# Side-chain replacements in a minibinder against an ArsR-type helix-turn-helix protein

A helical surface that mixes nonpolar and charged side chains poses a double problem: a binder must fit closely enough to exclude water, yet avoid burying polar groups without partners. The site examined here, on an HTH arsR-type domain-containing protein from Alphaproteobacteria, was of this kind. All structures and effects came from computational prediction, and binding was never measured.

Target sequence: MAQQDRLEAMALEAHAEAAESFLRSIANRYRLMALCLLVEGEIPAGELSRRLGISQSNLSRRLGMLRDEGLVATRREATTIYDAIASERVRTILQTLHGMFCTNAG

Starting 90-residue minibinder: MFDEAFDEVMAELLKGLTEAQRAFLRENRENFKQFIRQLNDFESGGVDEVMKAVEGASPEERRRAFKALIRILIRGILRVVKVIVDAESD

Computed backbone of the complex, before any changes:
Amino acid sequence: MAQQDRLEAMALEAHAEAAESFLRSIANRYRLMALCLLVEGEIPAGELSRRLGISQSNLSRRLGMLRDEGLVATRREATTIYDAIASERVRTILQTLHGMFCTNAG
Amino acid sequence: MFDEAFDEVMAELLKGLTEAQRAFLRENRENFKQFIRQLNDFESGGVDEVMKAVEGASPEERRRAFKALIRILIRGILRVVKVIVDAESD
Repeated sequence: MAQQDRLEAMALEAHAEAAESFLRSIANRYRLMALCLLVEGEIPAGELSRRLGISQSNLSRRLGMLRDEGLVATRREATTIYDAIASERVRTILQTLHGMFCTNAG
Repeated sequence: MFDEAFDEVMAELLKGLTEAQRAFLRENRENFKQFIRQLNDFESGGVDEVMKAVEGASPEERRRAFKALIRILIRGILRVVKVIVDAESD
């Protein structure tokens, strides 16, 4: 009984920590804006930085956090690096945010 | 259980928000519920598995644990809302 209750509490805590980490990683203006653009499709890194109005080195640092969390991946084709949403599961979650945050008139 | 927990926690946390933040949440209420529901299903088979895992606890303890989980998720999304709403105000 007590051991089963602890196992159940640990499962709930692990679930909450993963979700909380995800929410912290997206609670930044440039990280959220980058994800909004990438939900629609992969984008060359140079184009992404231009649309966000920041340097490519600045963008690379900010996306590093998203790559470490498994939210963004890169793909190389010839001399071009593309940024993309890392998985379909991540994209599905972000599509809900896209409707709220990325299309709002401000 | 989810809808009740969401509504109860939301009512508690809305008291600490600006009117602009509350208005944004009202306009997007169903999308926020969908988003939180998707996050709640993020691990290990979702809500149904969590409900089975806590079956040994009392009904009151299960409700309290579930509300704690929902509160963590809603506080996280409010952090995102503040980033968006506060950045757009002049």

Each mutant was made from, and compared with, the best design at that point, called the template. All replacements were in the binder.

## Helix 3 and the surface around target M100

The starting design received I to A at position 77, in helix 3, where the isoleucine had only grazed target L23. The mutant was predicted to bind more tightly and became the template. Alanine also made only marginal contact with L23, but binder V80 now rested against target L32. Removing bulk may have let the helix settle more favorably on the target.

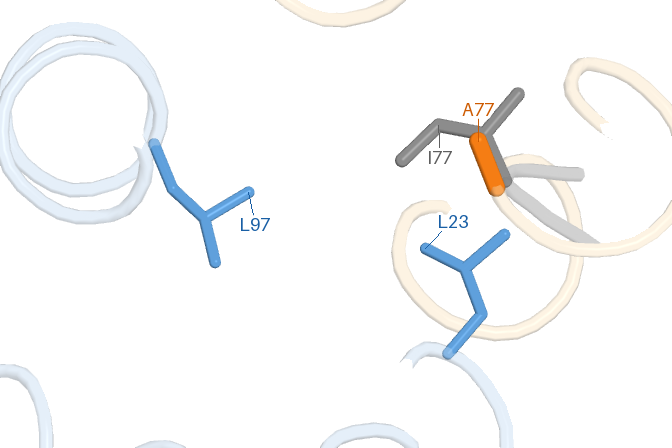
I to A at position 77, with the old side chain in gray, the new one in orange, and target L23 and L97 in blue. Here and below, any dashes link polar atoms that lie close in one sampled model; the discussion ignores those that don't recur across predictions.

N to S at position 31 was combined with D to A at position 90. Binder N31 had lain against target M100, and the terminal D90 had formed a salt bridge with target R29. Predicted binding was essentially unchanged, and the template was kept. Serine maintained the M100 contact, the salt bridge disappeared, and binder I72 reached target E20. An ion pair at a flexible chain end probably contributed little.

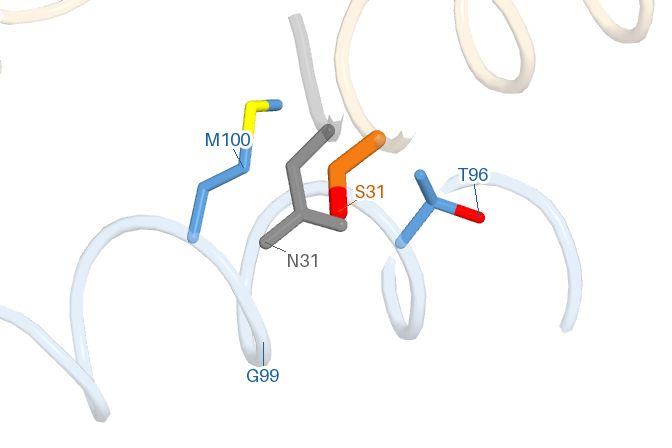
N to S at position 31, shown with target T96, G99 and M100.

The next mutant carried N to L at position 28 and G to L at position 46, both in helix 2. The asparagine had contacted target M100, while the glycine had skimmed target H15. The predicted effect was negative, so neither replacement was retained. The leucines packed against those same residues and binder E49 gained a hydrogen bond to H15, but binder F24 lost contact with M100. Added bulk may have shifted the helix, although the two replacements were not tested separately.

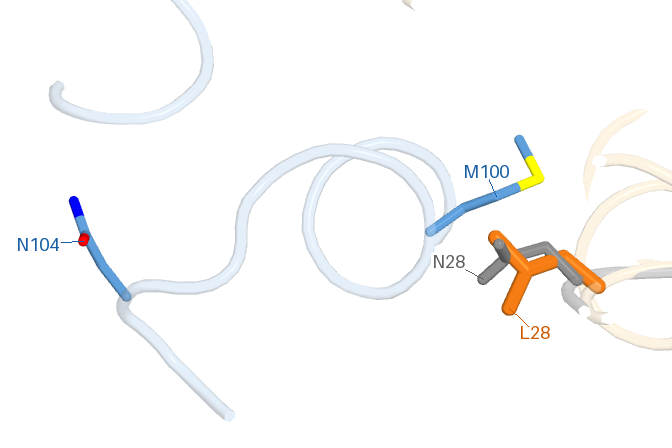
N to L at position 28, beside target M100 and N104.

## The target helix bearing I93 and T96

Q to I at position 34 altered a side chain that had leaned on target T96. This mutant was expected to bind about as well as the template, which stayed in place. Isoleucine met the same threonine, suggesting that the contact did not depend on the glutamine amide.

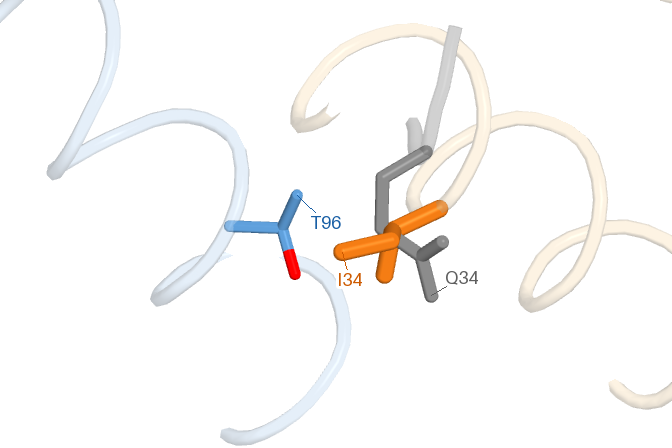
Q to I at position 34, next to target T96.

Q to A at position 38 shortened a residue that had packed against target I93 and hydrogen-bonded to target T96. The predicted effect was neutral, and the template kept its glutamine. Alanine preserved the I93 contact without the hydrogen bond, while binder F35 gained contact with T96. The bond may have offered little advantage over hydrogen bonding to water.

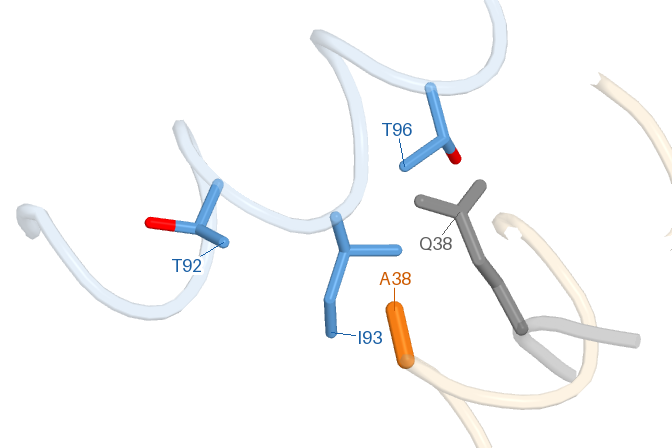
Q to A at position 38, with target T92, I93 and T96.

## Nonpolar contacts and the binder's tail

In helix 3, L to M at position 69 replaced a leucine that had touched target L12 and A16. No appreciable change in binding was predicted, and the replacement was set aside. Methionine contacted target L12 and H15, so a flexible chain of similar size appeared to serve equally well.

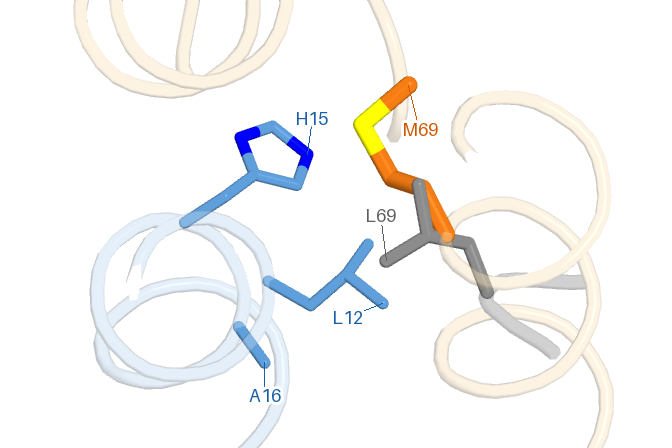
L to M at position 69, among target L12, H15 and A16.

F to Y at position 35 added a hydroxyl to a ring surrounded by target L23, I93, L97 and M100. The mutant was expected to be a weaker binder and was dropped. Tyrosine kept these contacts except for L23. Farther away, binder L69 separated from target L12, and binder V83 from target N28. A hydroxyl is costly to bury among nonpolar groups, and accommodating it probably displaced the ring and disturbed the wider fit.

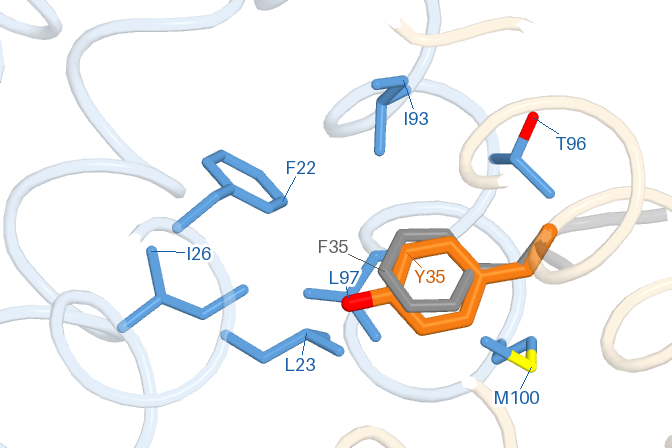
F to Y at position 35, with target residues including L23, I93, L97 and M100.

D to H at position 90 changed only the terminal residue, which had been paired with target R29. Binding was predicted to stay about the same, leaving the template unaltered. Histidine found no lasting partner on the target, supporting the inference that this salt bridge was dispensable.

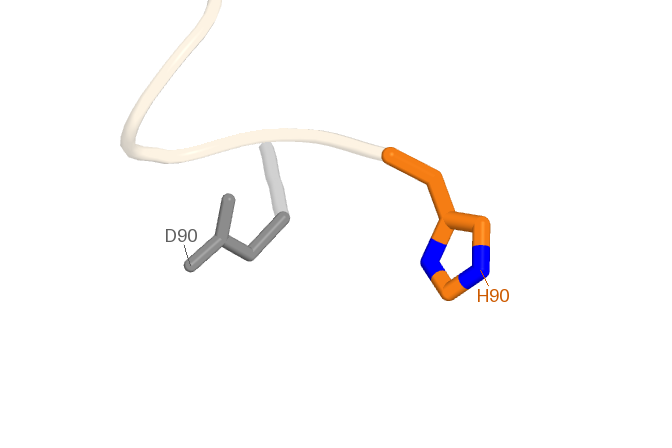
D to H at position 90, with the old binder overlaid on the new pose and no target residue near enough to draw.

## The target's N-terminal region

E to R at position 61, in helix 3, was made together with A to G at position 87, in the tail. Neither original residue had held a steady contact with the target. The predicted effect was positive, and both replacements entered the template.

Binder R61 formed salt bridges with target D5 and E8, while G87 brushed target R29. Binder Q38 also packed against target T92 and hydrogen-bonded to its backbone, and binder A53 met target L7. Reversing a negative charge near an acidic patch was a plausible explanation, but its share could not be separated from that of the glycine.

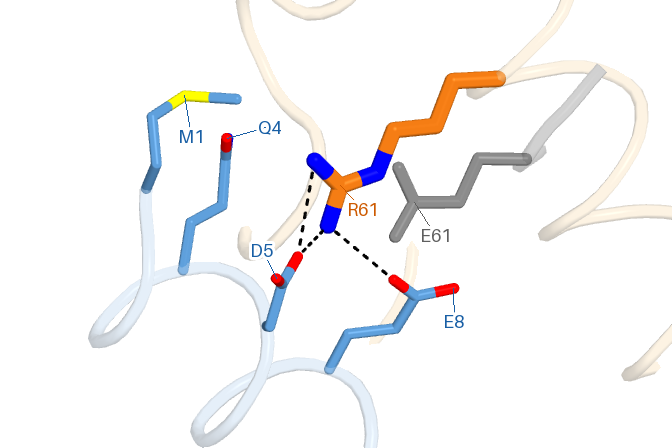
E to R at position 61, shown with target M1, Q4, D5 and E8.

On this template, E to F at position 43 replaced a helix 2 glutamate that had rested against target H15. The mutant was expected to be a far stronger binder and was adopted as the template. The ring kept H15 and extended across target A18, A19 and F22. Binder I72 gained contact with target L12, while binder Q38 lost its hydrogen bond to the target T92 backbone. The small alanines likely left a nonpolar hollow beside F22 that suited an aromatic ring much better than a carboxylate.

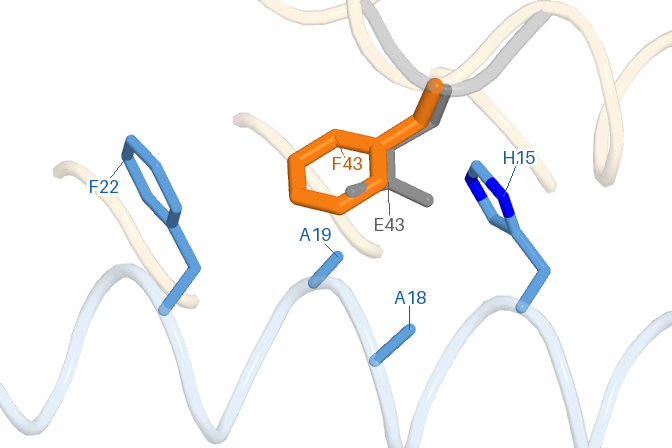
E to F at position 43, with target H15, A18, A19 and F22.

## The flanks of the interface

E to G at position 88 removed a tail side chain that had made no consistent target contact. Predicted binding hardly moved, and the template was retained. Glycine was likewise unengaged, as might be expected outside the interface.

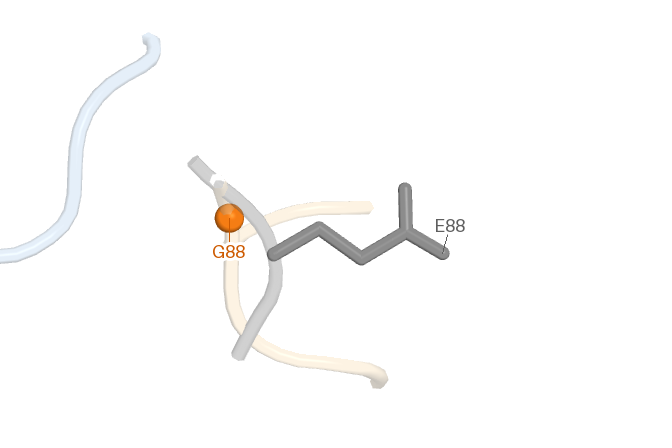
E to G at position 88, with no target residue close enough to be shown.

L to I at position 69 moved the branch point of a side chain that now lay against target L12 and H15. The mutant was predicted to bind comparably and was not carried forward. Isoleucine kept only H15, and binder I72 also lost contact with L12. This patch seemed to tolerate some rearrangement among side chains of similar size.

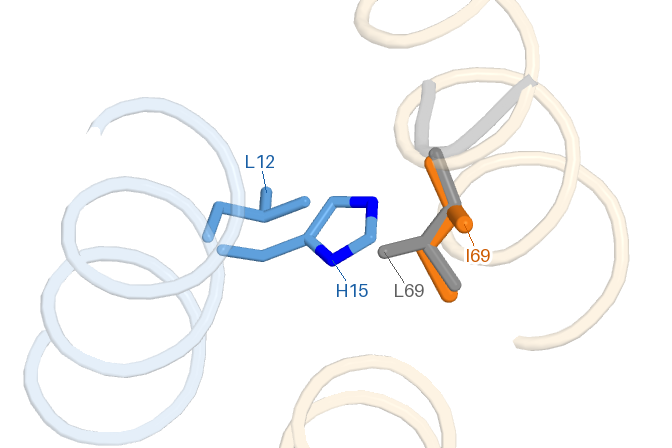
L to I at position 69, beside target L12 and H15.

Another mutant paired E to Q at position 49 with I to M at position 84. The glutamate had scarcely reached target A11, and the isoleucine had contacted target F101. Their combined predicted effect was neutral, so the template stood. Glutamine remained at the margin of A11, while methionine touched target L97 as well as F101. The longer reach brought no evident benefit.

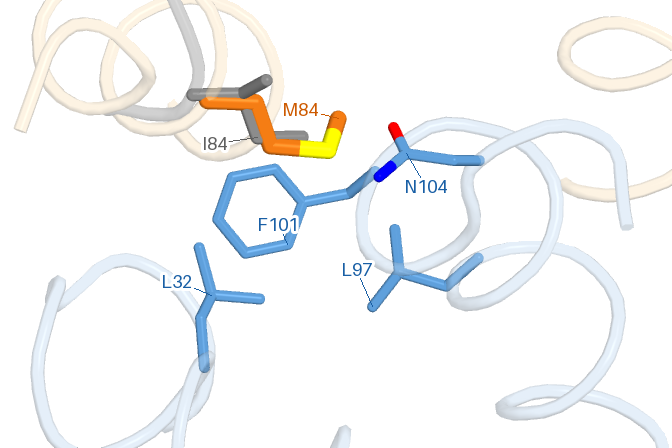
I to M at position 84, with target L32, L97, F101 and N104.

N to V at position 28 revisited the asparagine lying on target M100. The mutant was expected to be neither a stronger nor a weaker binder, and was not kept. Valine preserved the contact, indicating that a nonpolar residue was acceptable here. The earlier penalty could therefore have come from leucine's particular shape at position 28, from the replacement at position 46, or from both.

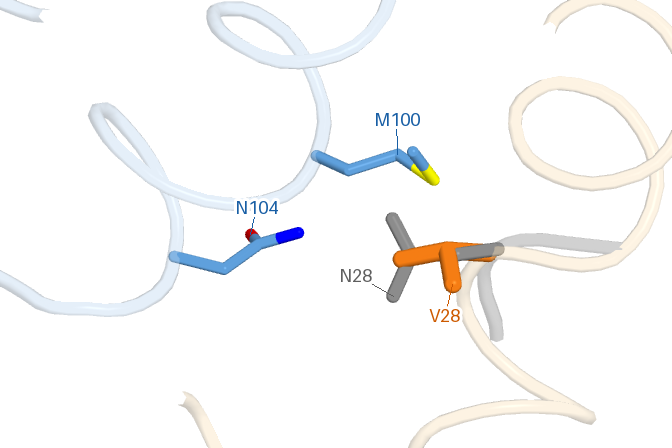
N to V at position 28, near target M100 and N104.

## Positions facing target L12 and L23

L to F at position 69 put an aromatic ring where leucine had contacted target L12 and H15. This mutant was predicted to bind more weakly, and leucine stayed in the template. Phenylalanine touched both residues and target A16 as well. However, binder F43 lost target H15, binder A68 lost target L12, and a backbone hydrogen bond between binder A53 and target Q4 disappeared. Since methionine and isoleucine had been tolerated, the larger, rigid ring probably wedged neighboring contacts apart.

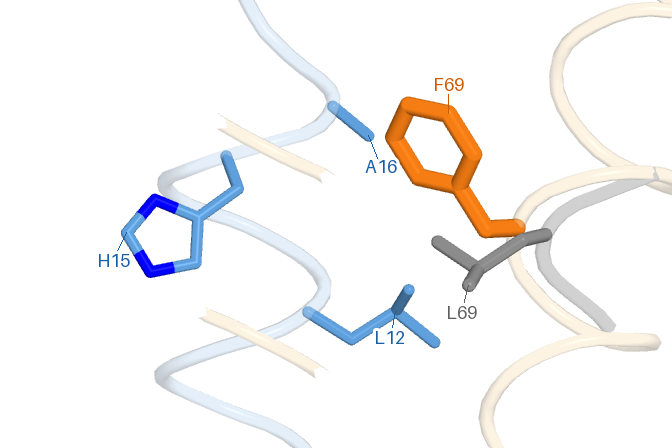
L to F at position 69, shown with target L12, H15 and A16.

D to E at position 41 was combined with A to G at position 77. In the template, the aspartate had no stable target partner and the alanine lightly touched target L23. Little change in binding was predicted, and neither replacement was adopted. Glutamate remained unengaged, and glycine still grazed L23. This fitted the idea that position 77 benefited from being small, with no particular need for a methyl group.

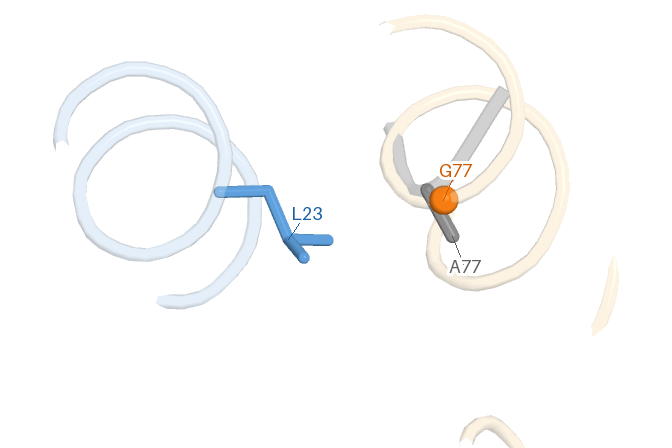
A to G at position 77, next to target L23.

## The whole interface

The best design carried I to A at position 77, E to R at position 61, A to G at position 87 and E to F at position 43. It was predicted to bind far more tightly than the starting design, and its interface was modelled with confidence.

Its sequence was: MFDEAFDEVMAELLKGLTEAQRAFLRENRENFKQFIRQLNDFFSGGVDEVMKAVEGASPERRRRAFKALIRILIRGALRVVKVIVDGESD

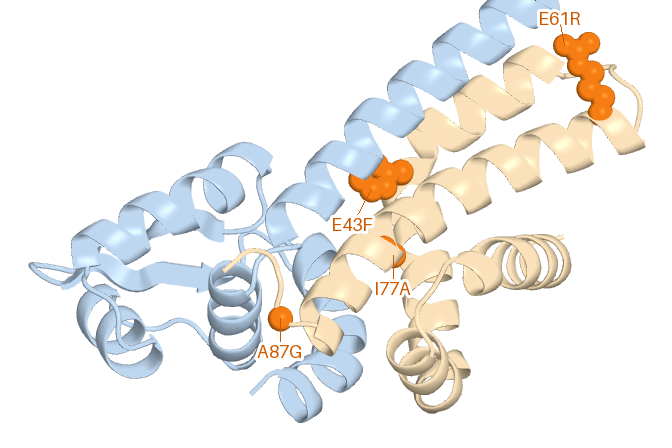
The whole final complex, with the target in pale blue, the binder in pale orange, and side chains that differ from the start as orange spheres.

The predictions favored a nonpolar core on binder helix 2, with phenylalanine at position 43 covering target H15, A18, A19 and F22, and phenylalanine at position 35 among target L23, I93, L97 and M100. Binder L39, F42, I72, V80 and V83 extended the modelled interface but were not varied. On helix 3, the preferences were a small residue at position 77 and a medium-sized, nonaromatic hydrophobic one at position 69. Arginine at position 61, facing target D5 and E8, was also favored, although it was assessed only alongside glycine at position 87.

The predictions argued against a ring hydroxyl at position 35, phenylalanine at position 69, and paired leucines at positions 28 and 46. They were largely indifferent to the hydrogen bond from binder Q38 to target T96 and to the terminal salt bridge. Overall, they favored added bulk where it covered open nonpolar surface and left the neighboring packing intact.